# Designing a minibinder for a DUF4258 protein

The target is a DUF4258 domain-containing protein from Paenibacillaceae.

Target sequence: MRKDGVSINQLEREAILKFVDGNFTFTQECLSGMLKQGLSRANVMESLANGDIAEYVLDGNKNRILVKSRMKFHGRSVLVTLQLKSREIIVTQFEDSYAPPIDSGSKIDILKNLKKYA

Starting binder: SLEELEEGIELILPGMLMLRRYIERFLAREKKEGEERREEMKELLKRVDALIERIFRVLDAGIKDEEKLRRILKDIRRQAREHLERSIEIEERQ

Computed backbone of the complex, before any changes:
């Protein structure tokens, strides 16, 4: 039984722990896509560190966190997908005119939605 | 393996910056209670900032000694985990 009174978003805590333990990796597919898009590892790290959670995808053991950059790179925002189970980083760029919802409060709402499925 | 060690150190940085943002959100909340918890979080923020500065220094140094870099990664990882655990401990006290 997990503790439900923790104010750190449980998913954010899991992501922090995985970063600390080195449980996220850049796959060769990710690195190739970044090269084609003109993105560096530093650009992805900035996006993860200073971005906003755009979406959480609840899919059993395939939970993902989508982080949208606050900075633009080559005129586009960066969307970084953290696949928690596989520990993979996937990077996609998109134009702001096509931006998904940005909701700083979504971290709290994501936690509430997770409890609906538990 | 040198590349893997550098990636490991690089990936701790986003983790610490996310923790830093969490602590800042905690401190920005308007609360009459929890003055002790706020002070403990302020102390933790200083330690998180110090670790972030250390990470930047290590990455900027361009260390090529694999054994030295492995020891540094191990130490940074230990400190980062302690800071995360400390933040949880402070939060759960209420």
């Amino acid at each position: 039984m997990r503790k439900d009174g923790v104010s750190i978003n449980q998913l954010e805590r899991e992501a922090i722990l995985k970063f600390v333990d080195g449980n996220f990796t850049f796959t060769q597919e990710c690195l190739s896509g970044m090269l084609k898009q003109g993105l560096s590892r530093a650009n992805v790290m900035e996006s993860l560190a200073n971005g906003d959670i755009a979406e959480y995808v609840l899919d059993g053991n395939k939970n993902r966190i989508l982080v949208k950059s606050r900075m633009k790179f080559h005129g586009r925002s960066v969307l970084v997908t953290l696949q928690l189970k596989s520990r993979e980083i996937i990077v996609t760029q998109f134009e702001d005119s096509y931006a998904p919802p940005i909701d700083s409060g979504s971290k709290i709402d994501i936690l509430k939605n997770l409890k609906k499925y538990a | 393996s040198l590349e893997e060690l550098e990636e490991g150190i690089e990936l701790i940085l986003p983790g610490m910056l996310m923790l830093r943002r969490y602590i800042e959100r905690f401190l920005a909340r308007e609360k009459k209670e929890g003055e002790e918890r706020r002070e403990e979080m302020k102390e933790l923020l200083k330690r998180v900032d110090a670790l972030i500065e250390r990470i930047f220094r290590v990455l900027d140094a361009g260390i090529k000694d694999e054994e030295k870099l492995r020891r540094i990664l191990k130490d940074i990882r230990r400190q980062a985990r302690e800071h995360l655990e400390r933040s949880i401990e402070i939060e759960e006290r209420q």

Nothing here was tested in a laboratory, and all structures and effects on binding are a model's predictions.

## The binder's loop and polar contacts

What does G34D do, at a binder loop position with no steady hold on the target?

It is predicted to boost binding and is carried forward. D34 makes no lasting contact either, although elsewhere the binder's E10, L11 and R20 gain contact with the target's M45, F26 and I108, respectively. Any benefit is probably indirect.

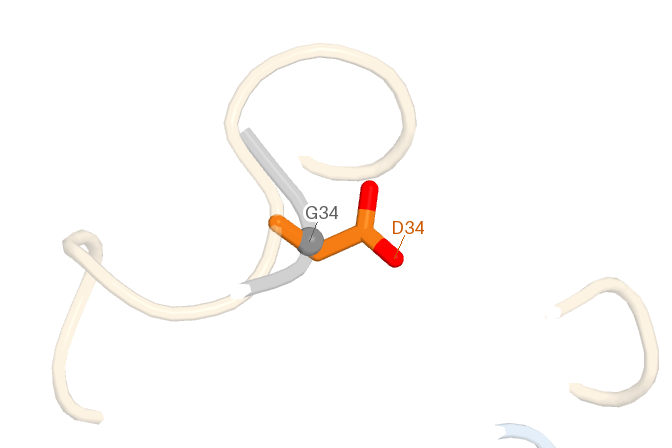
G34D, with no target residue near enough to draw; close-ups show old side chains in gray, new ones in orange and target residues in blue. These views use one predicted model apiece and draw its polar contacts as dashes; some don't hold up in repeat predictions, and the text doesn't count them.

The binder's E10, on helix 1, forms a salt bridge with the target's R41 and lies against its M45. How does E10A fare?

It ranks far lower and is dropped. Alanine only grazes the target's M45 and L114, and the binder moves. Losing both the charge and the reach of glutamate plausibly unsettles this arrangement.

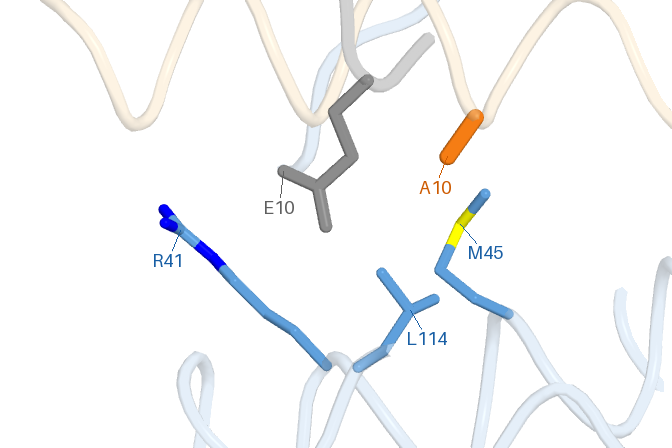
E10A with the target's R41, M45 and L114.

The binder's Y22 touches the target's S7 and I8. On helix 3, R77 hydrogen-bonds to the backbone of the target's V20 and touches its D21, with which R81 forms a salt bridge. What follows from Y22K, R77E and R81E together?

The variant is much less likely to bind, by the model, which cannot place it reliably. Glutamates facing the acidic D21 probably repel it, though this trial cannot separate the mutations.

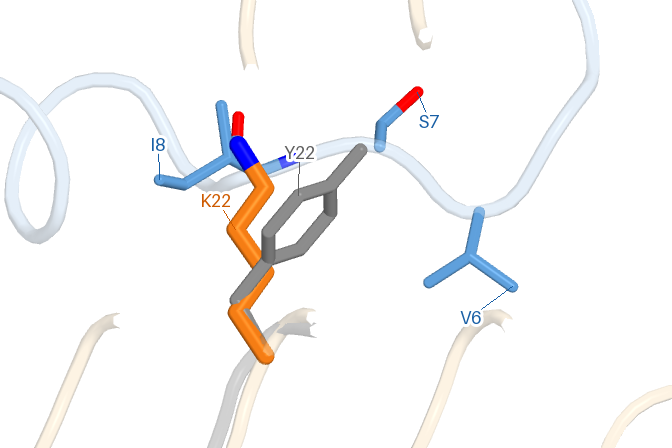
Y22K, laid onto the earlier pose, with the target's V6, S7 and I8.

What about R21E, F56A and E91D? The binder's R21 hydrogen-bonds to the backbone of the target's L48, and F56 rests against the target's N113 and L114. E91 hydrogen-bonds to the target's S7 and I8 and pairs with its R13.

This set comes out far behind in the prediction, with no dependable placement. Glutamate cannot donate arginine's hydrogen bond, alanine gives up a ring, and aspartate has a shorter reach. Any of these could be responsible.

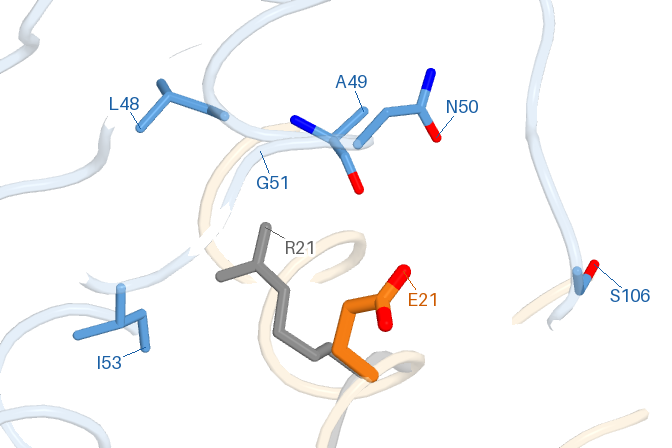
R21E, laid onto the earlier pose, near the target's L48, A49, N50 and G51.

## Helix 1 and the target's nonpolar patch

The binder's P14 sits against the target's F19, M45 and L48, while M18 touches the target's A15, I16, F19 and L82. What happens with P14V and M18F?

The modelled interface improves, and both mutations are kept. V14 meets the target's F19 and L48, and F18 meets its I16, F19 and L82. The binder repositions and loses E10's salt bridge, so that bridge is not essential in every arrangement. A ring may fill the patch better, and replacing proline may steady the helix.

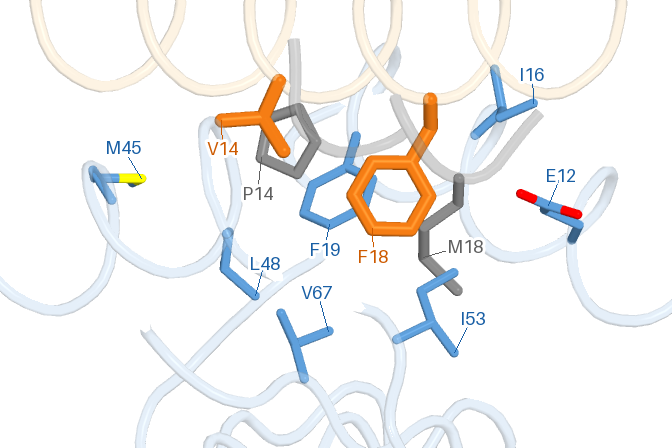
M18F and P14V among the target's I16, F19, M45 and L48.

How do L13E, L19W and Y22I compare with the best design so far? The binder's L13 skims the target's L114, and L19 touches the target's I16. Y22 lies along the target's N9, E12 and R13, hydrogen-bonding to the last.

Together they are predicted to diminish binding sharply. In an altered pose, E13 gains a salt bridge to the target's K116 and a hydrogen bond to its Y117. W19 still touches the target's I16, while I22 keeps only E12. Tryptophan's bulk may contribute, but the cause is unresolved. New polar contacts do not guarantee a better prediction.

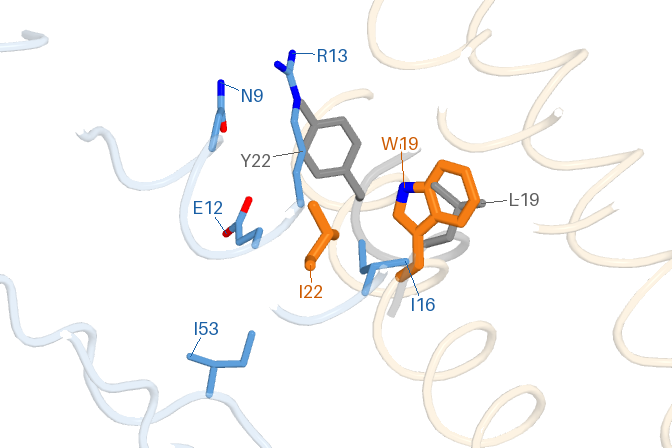
Y22I and L19W with the target's N9, E12, R13 and I16.

The binder's F18 contacts the target's I16, F19 and L82. What is the effect of F18V alone?

The modelled interface deteriorates badly, so phenylalanine stays. Of those target residues, valine reaches only I16. Being nonpolar is apparently not enough here, as the side chain must also span the patch.

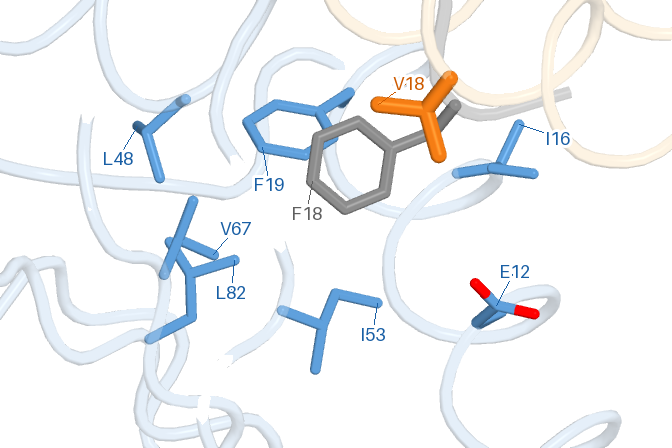
F18V with target residues including I16, F19, L48 and L82.

The binder's L11 lies against the target's F19, F24 and M45, L17 touches the target's A49 and I110, and L59 brushes its K116. Where do L11Q, L17H and L59A leave the design?

It comes out ahead in the prediction, and all three are carried forward. The binder settles differently, with Q11 touching the target's F19, G22 and F24 and hydrogen-bonding to the backbone of N23 and F24. H17 retains the target's A49, and A59 has no steady partner. Glutamine may suit this spot by satisfying backbone groups as leucine cannot, but its share of the gain is not isolated.

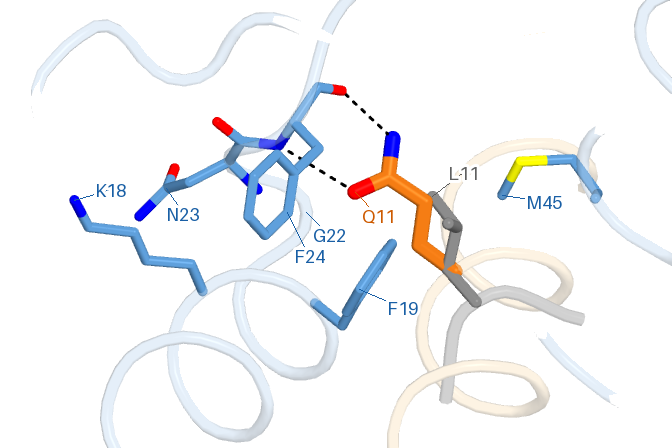
L11Q with the target's F19, G22, N23, F24 and M45.

What if V14P and H17L restore two starting residues? The binder's V14 now touches the target's F19, M45 and L48, and H17 touches its A49.

The pair ranks much lower and is discarded. P14 trades the target's L48 for A49, L17 keeps A49, and the binder's Q11 loses its hydrogen bond to the target's N23. Proline may distort the helix, although the leucine could also matter.

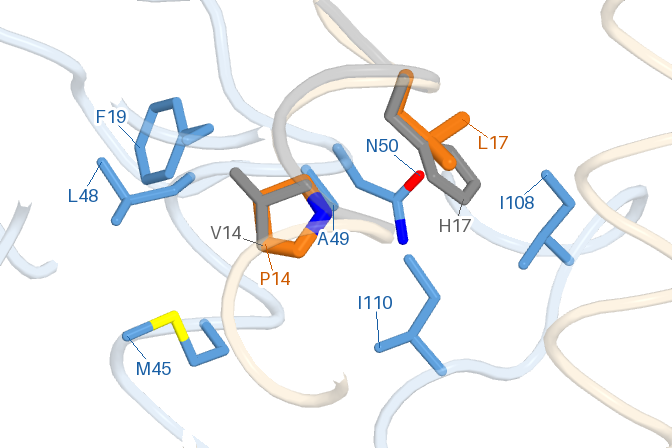
V14P and H17L, with the old binder laid onto the new pose, near the target's F19, M45, L48 and A49.

The binder's F18 nestles among the target's I16, F19, L48, I65 and L82. Y22 touches the target's N9, E12 and R13, and E91 bonds with its N9 and R13. What comes of F18D, Y22W and E91F?

Predicted binding falls steeply, and the model finds no convincing arrangement. Burying aspartate in a nonpolar patch is a likely cost, as is removing a charged partner of the target's R13, but neither is tested alone.

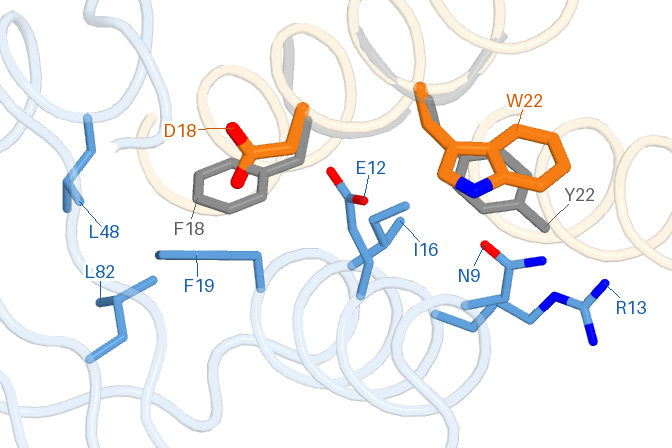
F18D and Y22W, laid onto the earlier pose, with the target's N9, E12, R13, I16 and F19.

## Helices 1 and 3 around the target's R13 to D21

The binder's I88 leans against the target's R13. How does I88S do?

It ranks about level and is not adopted. Serine hydrogen-bonds to R13, while the binder's E92 loses its salt bridge to that residue. The gain and losses may roughly cancel.

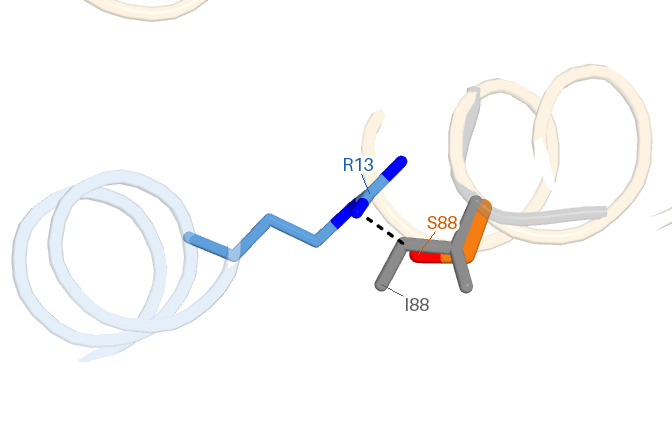
I88S, with the old binder laid onto the new pose, beside the target's R13.

What do G15A, Y22A and E30M bring? The binder's G15 just reaches the target's I16 and F19, Y22 still meets the target's N9, E12 and R13, and E30 has no regular contact.

The prediction hardly moves, and the best design so far stands. A15 fits against the target's I16, F19 and V20, A22 only grazes its E12, and M30 stays clear. Tyrosine therefore seems dispensable, unless A15 compensates, which cautions against blaming position 22 for earlier losses.

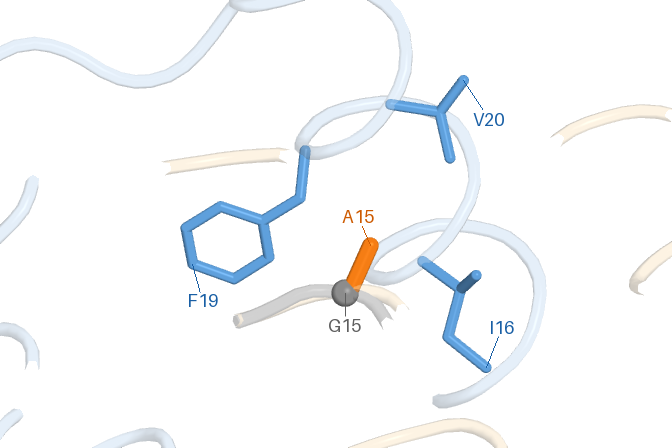
G15A, with the old binder laid onto the new pose, beside the target's I16, F19 and V20.

The binder's A80 rests on the target's V20. What does A80E do?

The model makes this variant far less likely to bind. Glutamate finds no steady partner, the binder shifts, and its Q11 loses the hydrogen bond to the target's N23. A larger, charged side chain probably fits poorly against valine.

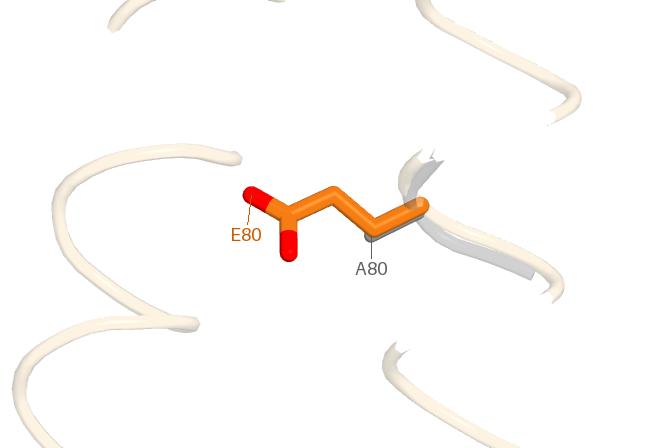
A80E, with the old binder laid onto the new pose and no target residue close enough to draw.

How do F18Y, R21H and A80L fare together? The binder's F18 occupies the nonpolar patch, R21 hydrogen-bonds to the backbone of the target's L48, A49 and G51, and A80 touches its V20.

They come out well behind in the prediction. Y18 touches the target's A15 and I16 and hydrogen-bonds to L48's backbone, but loses F19, I65 and L82. H21 bonds to the target's E12 instead of the backbone, while L80 keeps V20. The hydroxyl may pull the ring from its patch, though histidine's shorter reach or leucine's bulk could contribute.

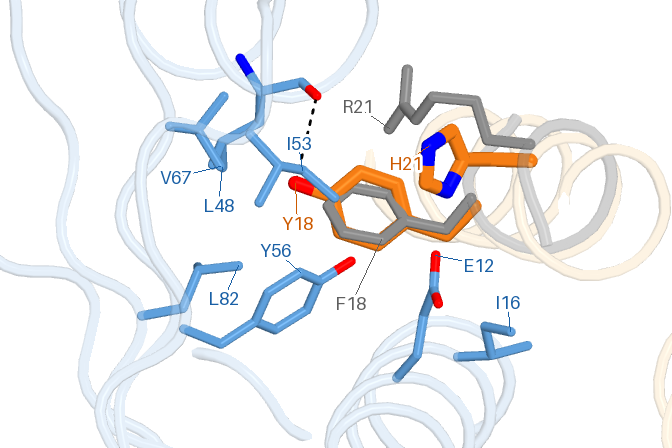
F18Y and R21H, with the old binder laid onto the new pose, near the target's E12, I16, L48 and L82.

The binder's R77 hydrogen-bonds to the backbone of the target's V20 and touches its D21. What changes with R77K?

Predicted binding is essentially unchanged, and arginine stays. Lysine only brushes those residues, so the hydrogen bond seems optional. Keeping a positive charge near D21 may be enough.

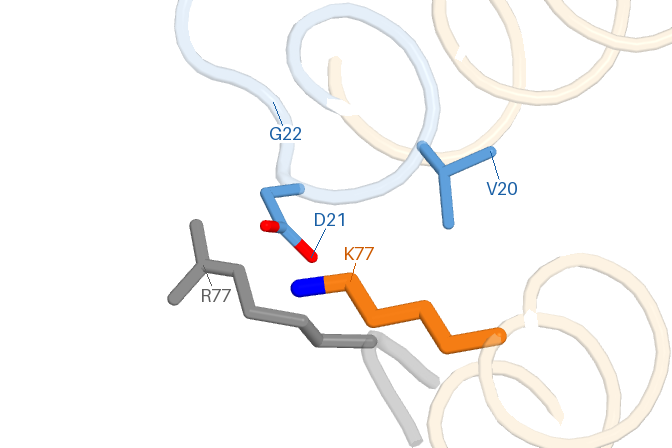
R77K with the target's V20, D21 and G22.

The binder's L19 touches the target's I16. What is the result of L19R?

The modelled interface deteriorates greatly. Arginine still touches I16, but the binder moves, and its Y22 and E91 lose hydrogen bonds to the target's R13 and N9, respectively. Like tryptophan, arginine may be too large here, and it also brings charge to a nonpolar contact.

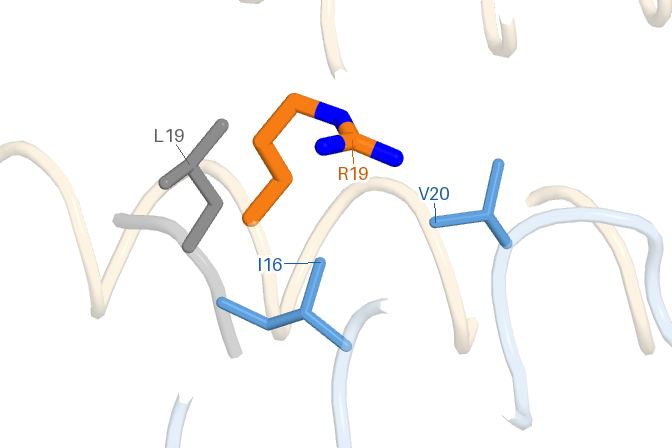
L19R with the target's I16 and V20.

## What this target wants from a binder

The best design overall carries L11Q, P14V, L17H, M18F, G34D and L59A. It ranks far higher than the start, and its interface is predicted with confidence.

Final binder: SLEELEEGIEQILVGMHFLRRYIERFLAREKKEDEERREEMKELLKRVDALIERIFRVADAGIKDEEKLRRILKDIRRQAREHLERSIEIEERQ

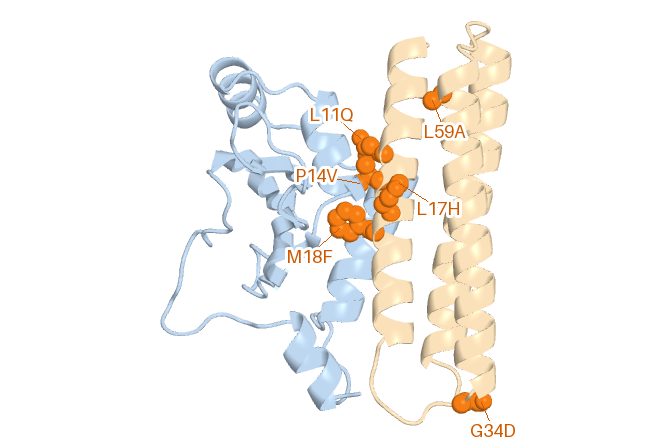
The final complex, with the target pale blue, the binder pale orange and side chains that differ from the start as orange spheres.

The predictions favor a nonpolar centre on the binder's helix 1, with F18 and V14 covering the target's I16, F19, M45, L48 and L82. Leucine at binder position 19 and alanine at 80 suit the target's I16 and V20.

Around that centre, they favor polar side chains with matching partners. The binder's Q11 and R21 reach the target's backbone, E10 pairs with the target's R41, E91 with its R13, and positive residues at 77 and 81 face its D21. Of these positions, only 10 and 77 were changed alone. Binder positions 22 and 88 appear more forgiving.

The predictions argue against a small or polar residue at binder position 18, alanine at 10, and arginine at 19 or glutamate at 80. With less certainty, because the mutations came in groups, they also disfavor proline at 14 and acids facing the target's D21.